# Side-chain swaps in a minibinder against a YCII-related protein

The binder covers a mostly helical surface of a YCII-related domain-containing protein from Corynebacterium. Charged side chains surround a proline at one end of this surface. At the other, nonpolar side chains lead into a loop and a short stretch of strand. The binder, a 65-residue minibinder, lays two helices across the site.

Target sequence: MTYFAVTYSYSPDSEAVVELRPTHREFIATLLAEGNIVGSGPFTDGEGGALIVIALPEGSNLVDAETLMNNDPFYKEGVLENRTIQTWNPVSKIF

Starting binder sequence: NIERLIRRIEFQTQSLERLEAYLRTFIEAGSSDGAVGFAAQLVIDQAQDVARLTRQLRRAIEASQ

The predicted pose of the binder on its target:
Amino acid sequence: MTYFAVTYSYSPDSEAVVELRPTHREFIATLLAEGNIVGSGPFTDGEGGALIVIALPEGSNLVDAETLMNNDPFYKEGVLENRTIQTWNPVSKIF
Amino acid sequence: NIERLIRRIEFQTQSLERLEAYLRTFIEAGSSDGAVGFAAQLVIDQAQDVARLTRQLRRAIEASQ
């Protein structure tokens, strides 16, 4: 598997994010059903945002990760202030 | 307002039902404890948001009286 760290920036007070979060969770469930997610959750230090770690087939690249994550309602509806996607090597992991 | 909160709760409850369906699918398929736990956490978080909206609705009703 090739792993990617997806970081979202959004205000912790964003009503748009709060209203769309249920649909976002359904998207996360689709990633889980396809075996494409390791973990997901919001940052809790008060700045908002989230980390999503995805897993794609060996040999996948950043374009493949971007194409998949473009289906996230948070991205499609333009409620994110920023998104970054980085290839991630989990050198020390228990998963 | 009260009407908008009712519609939001309905919408978020529909999502809760779909997430529960995913969880059931994982359980029935004999998925790993990790996958089942992940799916269960999505259901829990969605249920907590529905509860939060419902408490907001209760407060809005009380304030209108």
């Amino acid at each position: 598997m090739t792993y990617f760290a997806v970081t979202y920036s959004y205000s912790p007070d964003s009503e748009a994010v709060v209203e769309l979060r249920p649909t976002h969770r359904e998207f996360i469930a689709t990633l889980l059903a396809e075996g494409n997610i390791v973990g997901s959750g919001p940052f809790t230090d008060g700045e908002g945002g989230a980390l999503i770690v995805i897993a794609l087939p060996e040999g996948s690249n950043l374009v493949d990760a971007e194409t998949l994550m473009n289906n996230d309602p948070f991205y499609k509806e333009g409620v994110l202030e920023n998104r970054t996607i980085q290839t991630w090597n989990p050198v020390s992991k228990i998963f | 307002n009260i009407e908008r909160l009712i519609r939001r709760i309905e919408f978020q409850t529909q999502s809760l039902e779909r997430l529960e369906a995913y969880l059931r699918t994982f359980i029935e398929a004999g998925s790993s404890d990790g996958a089942v736990g992940f799916a269960a956490q999505l259901v829990i978080d969605q249920a907590q948001d529905v509860a939060r909206l419902t408490r907001q609705l209760r407060r809005a009703i009380e304030a209108s009286q």

All structures and binding changes described here are computed predictions, not measurements. Each round makes one or two swaps in the current lead, the best design up to that point.

## Round 1: Phe26Val

Carrying Phe26Val, the design is probably a weaker binder than the starting sequence. Phe26, on binder helix 1, rests against the target's Leu32 and Ala33, whereas valine makes no lasting contact. The short, branched side chain appears unable to reach this nonpolar patch. The starting design remains the current lead.

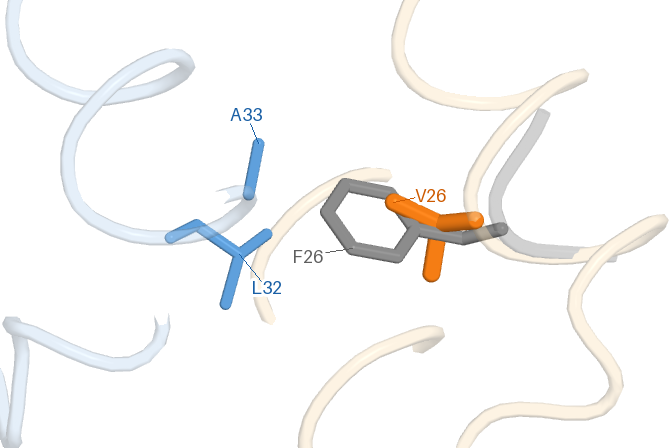
Phe26Val is shown with the old side chain in gray, the new one in orange, and target residues Leu32 and Ala33 in blue. The close-ups each come from a single predicted structure, whose polar contacts are dashed; the text counts only contacts that most of the models share.

## Round 2: Ala35Gln and Gln46Tyr

Once Ala35Gln and Gln46Tyr are introduced, binding is expected to fall sharply. On helix 2 of the lead, Ala35 grazes target Leu32, while Gln46 lies against target Pro22 and hydrogen-bonds to target Arg25. The variant cannot be placed reliably on the target. Either larger side chain might crowd the interface, and neither is kept.

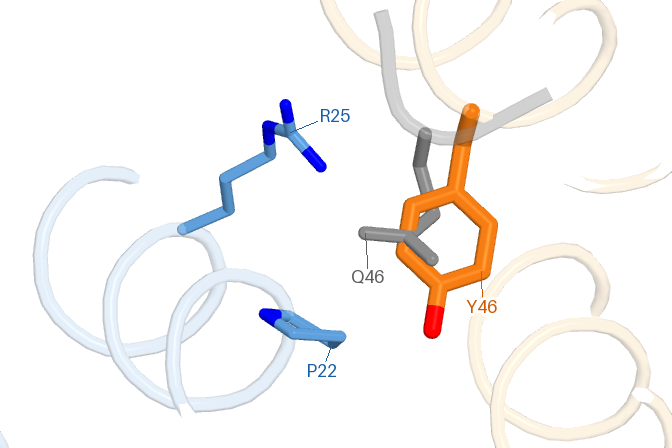
Gln46Tyr is shown near target Pro22 and Arg25, with the variant overlaid on the earlier design's pose.

## Round 3: Phe38Tyr

As a result of Phe38Tyr, predicted affinity decreases. Phe38, on binder helix 2, nestles among the target's Ile28, Leu32, Ile37 and Gly39. Tyrosine preserves these contacts and adds hydrogen bonds to target Ser40, including its backbone. These bonds may not repay the cost of stripping water from a hydroxyl in a largely nonpolar site. Phenylalanine stays.

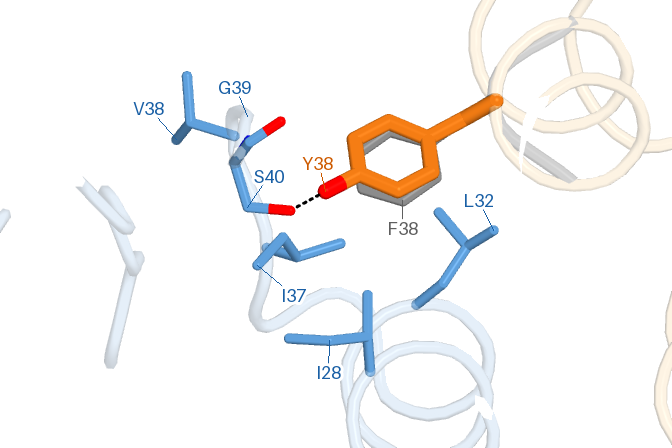
Phe38Tyr is shown with target Ile28, Leu32, Ile37, Val38, Gly39 and Ser40.

## Round 4: Leu42Val and Asp45Ile

With Leu42Val and Asp45Ile on helix 2, the design probably binds far more weakly than the current lead. Binder Leu42 spans the target's Arg25, Ile28 and Ala29, but the shorter valine reaches only Arg25. Isoleucine at binder position 45 leans on that arginine, which aspartate only brushed. Reduced nonpolar contact and the removal of a negative charge near the arginine could both contribute. The pair is dropped.

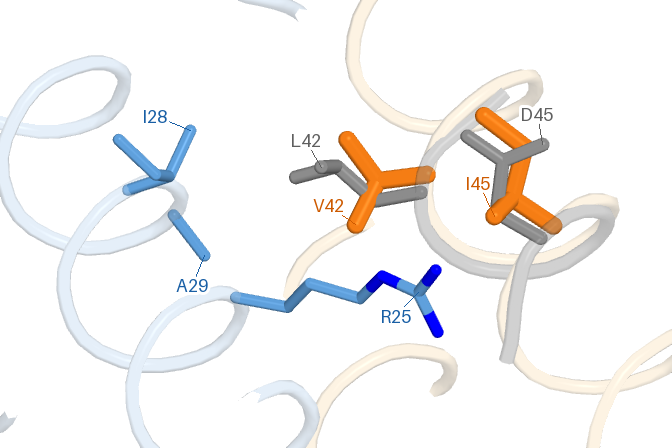
Leu42Val and Asp45Ile are shown with target Arg25, Ile28 and Ala29.

## Round 5: Ser15Ala and Phe26Ala

When Ser15Ala and Phe26Ala are made on helix 1, binding is expected to stay about level. Binder position 15 still touches target Pro22 but loses its hydrogen bond to target Glu26, and binder position 26 lets go of target Leu32 and Ala33. Meanwhile, the binder's Phe11 and Tyr22 gain contacts with target Pro22 and Thr30, respectively. These may compensate, so losing the Phe26 ring is not always costly. The lead is unchanged.

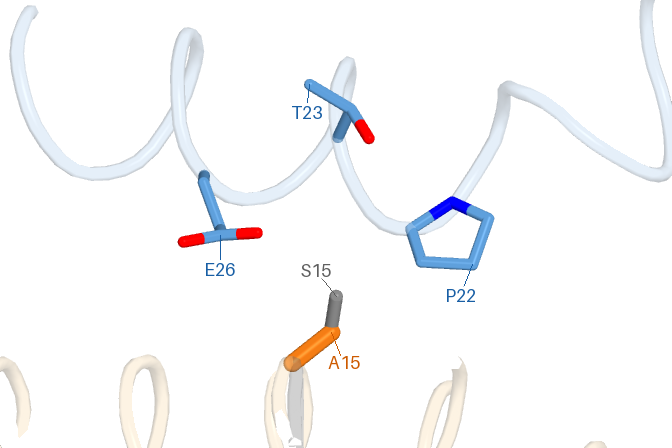
Ser15Ala is shown with target Pro22, Thr23 and Glu26.

## Round 6: Ala35Val

Ala35Val raises predicted affinity. Alanine at this helix 2 position only skims target Leu32, while valine sits firmly against it. The added methyl groups plausibly fill space beside the leucine and bury more nonpolar surface. This variant becomes the current lead.

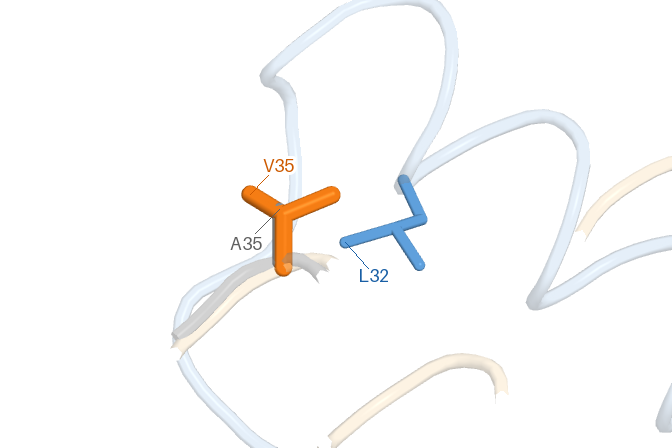
Ala35Val is shown with target Leu32.

## Round 7: Phe11Leu and Phe26Ile

Carrying Phe11Leu and Phe26Ile, the binder is probably weaker than the current lead. On helix 1, Phe11 had met target Pro22, and Phe26 had covered target Leu32 and Ala33. Neither replacement holds a steady contact, perhaps because both lack the ring's reach. Binder Tyr22 now touches Leu32 and Ala33 and hydrogen-bonds to the latter's backbone, apparently without making up the loss. Both swaps are discarded.

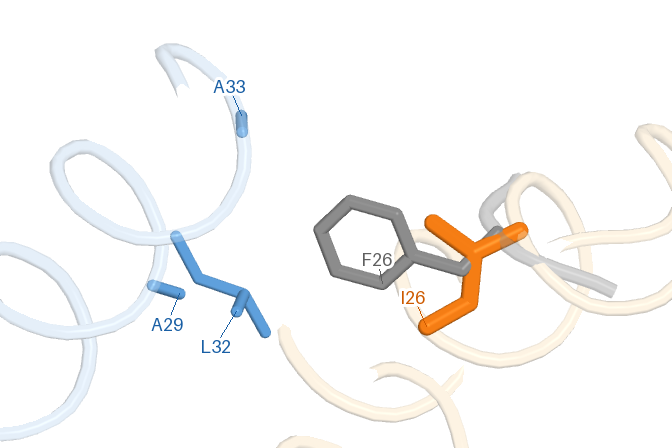
Phe26Ile is shown with target Ala29, Leu32 and Ala33.

## Round 8: Phe26Val and Gln46Glu

Once Phe26Val and Gln46Glu are combined, binding is expected to decrease greatly. Valine again misses target Leu32 and Ala33. Glutamate stays against target Pro22 and turns the hydrogen bond with target Arg25 into a salt bridge.

Elsewhere, binder Arg4 pairs with target Glu15, binder Tyr22 reaches target Leu32 and the Ala33 backbone, and binder Ser15 no longer rests against target Pro22. Phe26Val was already unfavorable alone, but the glutamate's share is unresolved. The new salt bridges do not rescue the variant, and the lead stands.

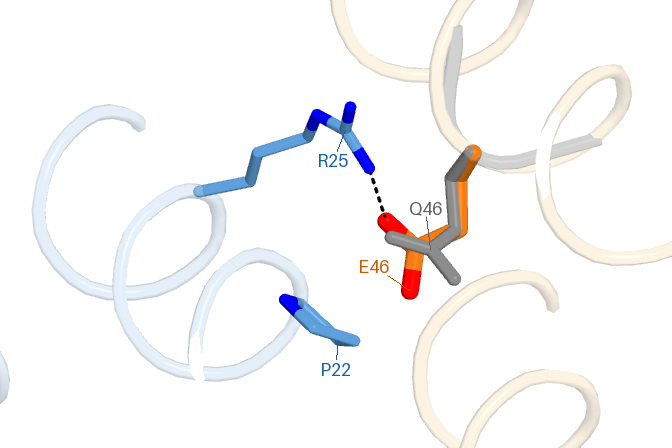
Gln46Glu is shown with target Pro22 and Arg25.

## Round 9: Gln12Asp and Asp45His

As a result of Gln12Asp and Asp45His, modelled affinity increases. On helix 1, Asp12 lies against target Pro22 as glutamine did. On helix 2, His45 has the same glancing contact with target Arg25 as aspartate. Binder Ser15 loses its packing against Pro22. These contacts do not explain the gain, and both swaps pass together into the current lead.

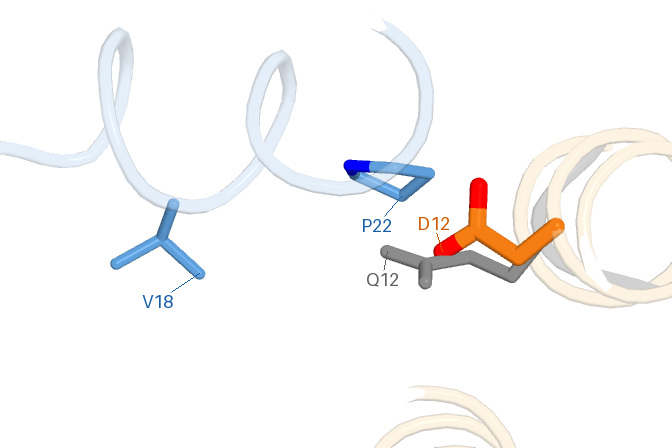
Gln12Asp is shown with target Val18 and Pro22.

## Round 10: Ala29Glu and Val35Thr

With Ala29Glu and Val35Thr, the design probably binds about as well as the current lead. Binder position 29, on helix 1, has no stable target contact before or after. Threonine at binder position 35 maintains the contact with target Leu32, plausibly because it shares valine's branched shape. Neither swap is adopted.

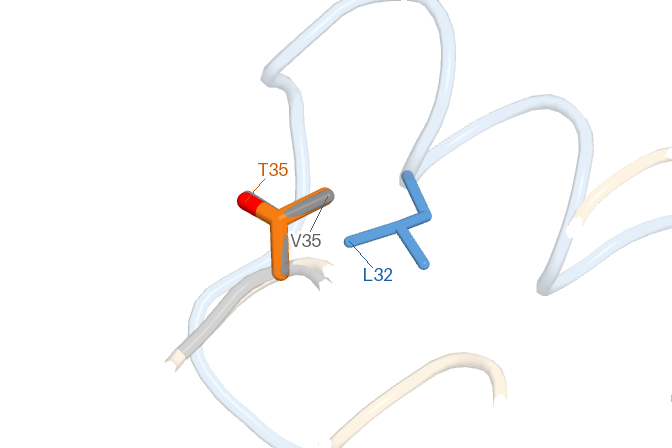
Val35Thr is shown with target Leu32.

## Round 11: Ser15Thr and Phe26Leu

In the variant with Ser15Thr and Phe26Leu, binding is expected to drop steeply. Binder Ser15 hydrogen-bonds to target Glu26 and the backbone of target Pro22. Threonine touches both but keeps only the bond to Glu26. Leucine at binder position 26 loses target Ala33 and scarcely reaches target Leu32, which binder Tyr22 now contacts.

Packing also loosens between binder Arg18 and target Glu26, and between binder Leu19 and target Arg25 and Glu26. This suggests that helix 1 sits less well, though either swap could be responsible. The lead is retained.

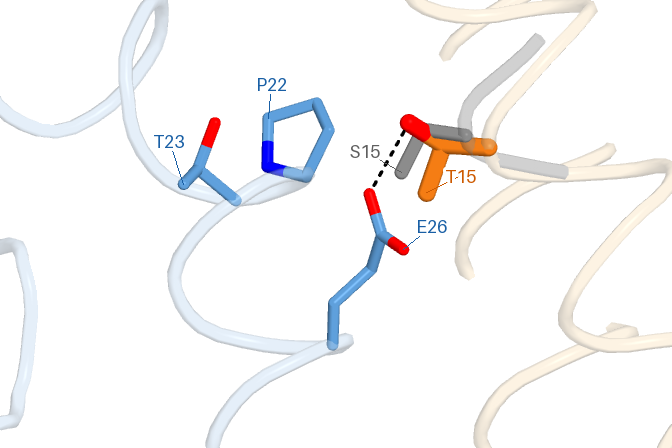
Ser15Thr is shown with target Pro22, Thr23 and Glu26.

## Round 12: Arg18Ala

Arg18Ala causes a large decrease in predicted affinity. In the lead, this helix 1 arginine lies along target Glu26 and forms a salt bridge with it. Alanine has neither the length nor the charge to do so, and no dependable bound arrangement emerges. Because the swap is made alone, it points to Arg18 as an anchor, and the arginine is kept.

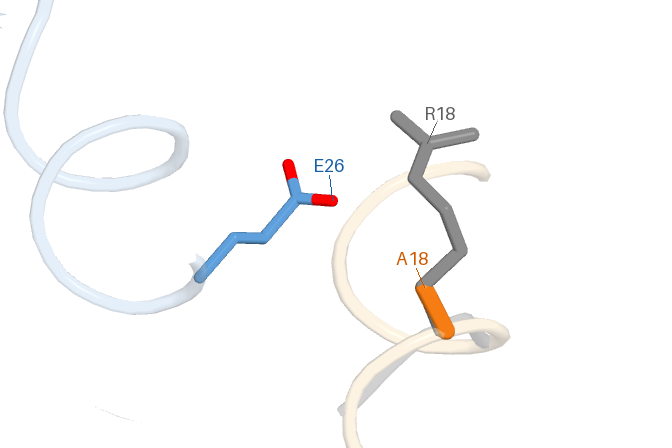
Arg18Ala is shown near target Glu26, with the variant superimposed on the earlier design's pose.

## Round 13: Phe11Thr and Asp49Glu

Carrying Phe11Thr and Asp49Glu, the binder is probably much weaker than the current lead. Binder position 11 gives up a faint contact with target Thr23. On helix 2, Asp49 had formed a salt bridge with target Arg25, but glutamate only brushes that arginine and target Val18. The charge is the same, so the extra length may spoil the geometry. The binder's Arg8, Arg18 and Phe38 also lose packing against target Glu19, Glu26 and Gly39, respectively. Both swaps are set aside, their separate effects unknown.

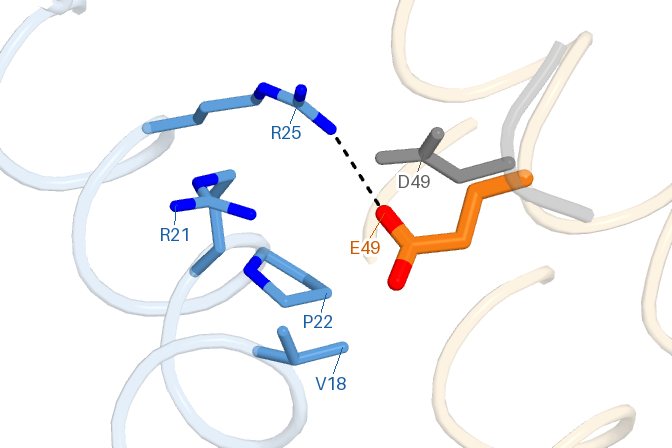
Asp49Glu is shown with target Val18, Arg21, Pro22 and Arg25.

## Round 14: Gln14Gly and Thr54Lys

Once Gln14Gly and Thr54Lys are introduced, binding is expected to increase. Neither position 14 on helix 1 nor position 54 on helix 2 steadily contacts the target, before or after. Binder Ser15 does settle against target Pro22 again, so a small shift in the helices is possible, but the contacts offer no direct explanation. The variant becomes the current lead.

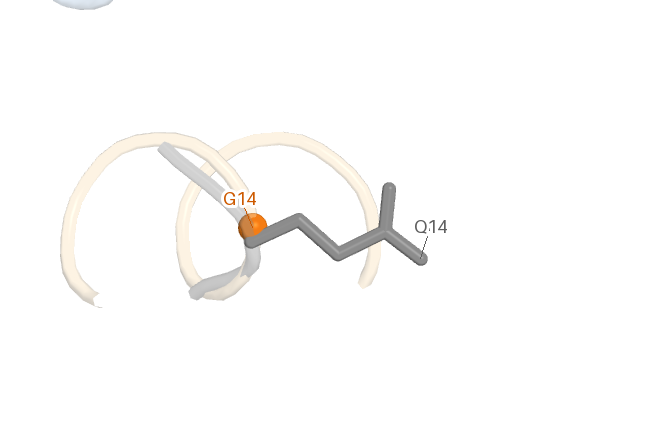
Gln14Gly is shown, with no target residue close enough to be drawn.

## Round 15: Phe26Leu and Phe38Val

As a result of Phe26Leu and Phe38Val, computed affinity falls far below that of the lead. Here leucine does preserve the contacts with target Leu32 and Ala33, and binder Tyr22 gains one with target Thr30. Valine at binder position 38 retains only target Leu32, losing Ile28, Ile37 and Gly39. An underfilled nonpolar site is a plausible cause, although Phe38Val is not tested alone. Both phenylalanines stay.

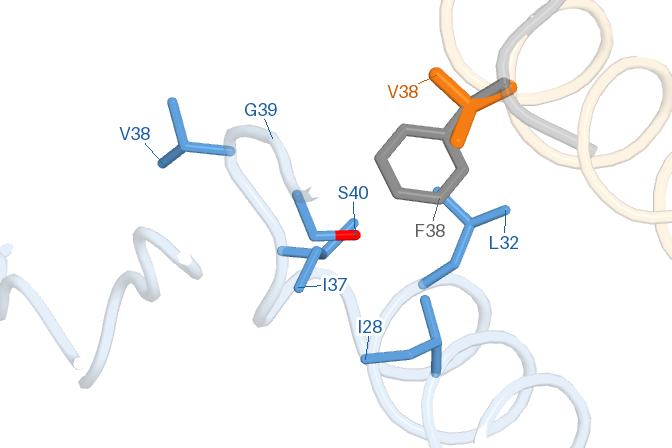
Binder swap Phe38Val is shown with the target's Ile28, Leu32, Ile37, Val38, Gly39 and Ser40.

## Round 16: Arg8Tyr and His45Asp

With Arg8Tyr and His45Asp, the design is probably a far weaker binder. In the lead, Arg8 on helix 1 rests against target Glu19, and binder His45 lightly touches target Arg25. The variant's placement is too uncertain to assign contacts. Tyrosine removes a positive charge near the glutamate, which may matter, while His45Asp undoes part of round 9. Neither is carried forward.

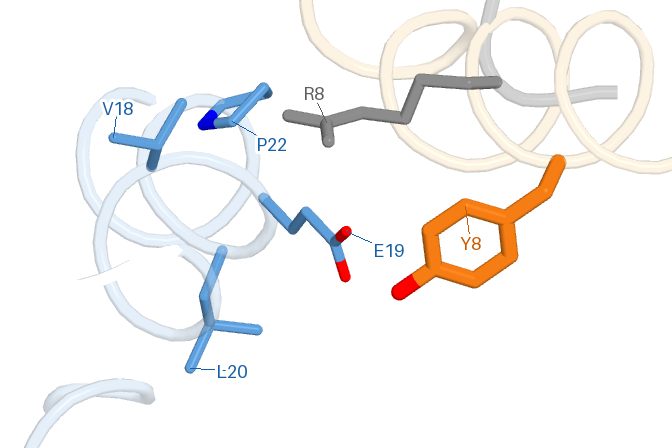
Arg8Tyr is shown near target Val18, Glu19, Leu20 and Pro22, with the variant overlaid on the earlier design's pose.

## Round 17: Leu19His and Gln46Val

When Leu19His and Gln46Val are combined, binding is expected to weaken greatly. Leu19, on binder helix 1, lies across target Arg25 and Glu26, while binder Gln46 touches target Pro22 and hydrogen-bonds to Arg25. Histidine is more polar than leucine, and valine's side chain cannot form that bond. Either change could explain why no reliable complex is predicted. The lead is unchanged.

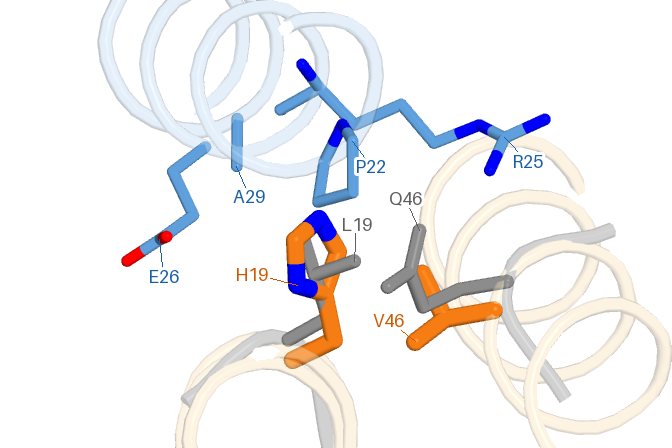
Leu19His and Gln46Val are shown near target Pro22, Arg25, Glu26 and Ala29, with the variant placed in the earlier design's pose.

## Round 18: Arg8Met and Asp49Lys

Arg8Met and Asp49Lys together lower predicted affinity sharply. Methionine removes the positive charge beside target Glu19, and lysine replaces the salt-bridge partner of target Arg25 with a like charge. Poorer charge matching is a reasonable inference, but the variant has no trustworthy pose in which to check it. Both swaps are rejected.

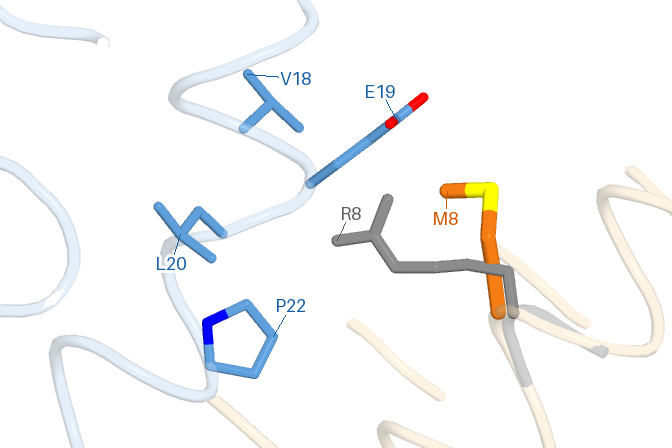
Arg8Met is shown near target Val18, Glu19, Leu20 and Pro22, with the variant superimposed on the earlier design's pose.

## The resulting design

The best design is the lead from round 14, which carries Gln12Asp, Gln14Gly, Ala35Val, Asp45His and Thr54Lys. It is predicted to bind far better than the starting design, and its interface is modelled with confidence.

Final binder sequence: NIERLIRRIEFDTGSLERLEAYLRTFIEAGSSDGVVGFAAQLVIHQAQDVARLKRQLRRAIEASQ

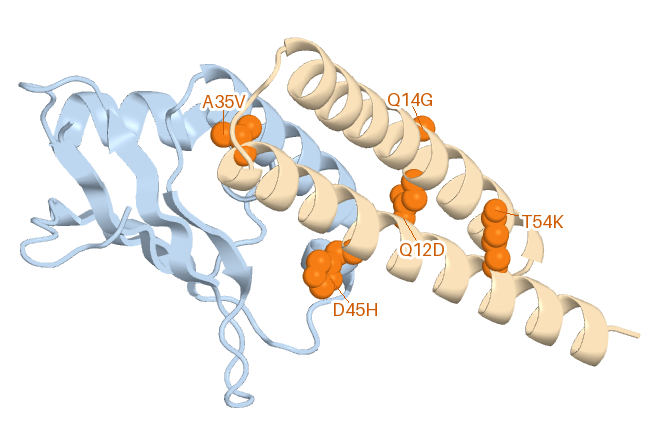
The final complex is shown with the target in pale blue, the binder in pale orange, and side chains that differ from the start as orange spheres.

## What the target wants from a binder

At the nonpolar end of the site, the predictions favor phenylalanine at binder position 38, against target Ile28, Leu32, Ile37 and Gly39. They also favor a small branched residue at binder position 35, with valine improving on alanine and threonine apparently tolerated. Phenylalanine is the best-supported choice at binder position 26, although alanine there holds level when paired with Ser15Ala.

At the charged end, they favor binder Arg18 opposite target Glu26, with binder Ser15 alongside. Evidence from paired swaps supports surrounding target Arg25 with the binder's Leu19 and Leu42 for packing, Gln46 for a hydrogen bond and Asp49 for a salt bridge. It also supports keeping binder Arg8 near target Glu19. The binder's Asp12 with His45, and Gly14 with Lys54, are favored as pairs for reasons the contacts leave unclear.

The predictions argue against truncating Arg18, adding a hydroxyl to Phe38 or placing valine at binder position 26. Less directly, they disfavor shrinking Phe38 or Leu42, replacing Gln46, and changing the length or charge of Asp49. An added hydrogen bond or salt bridge is not enough by itself to signal stronger predicted binding to this surface.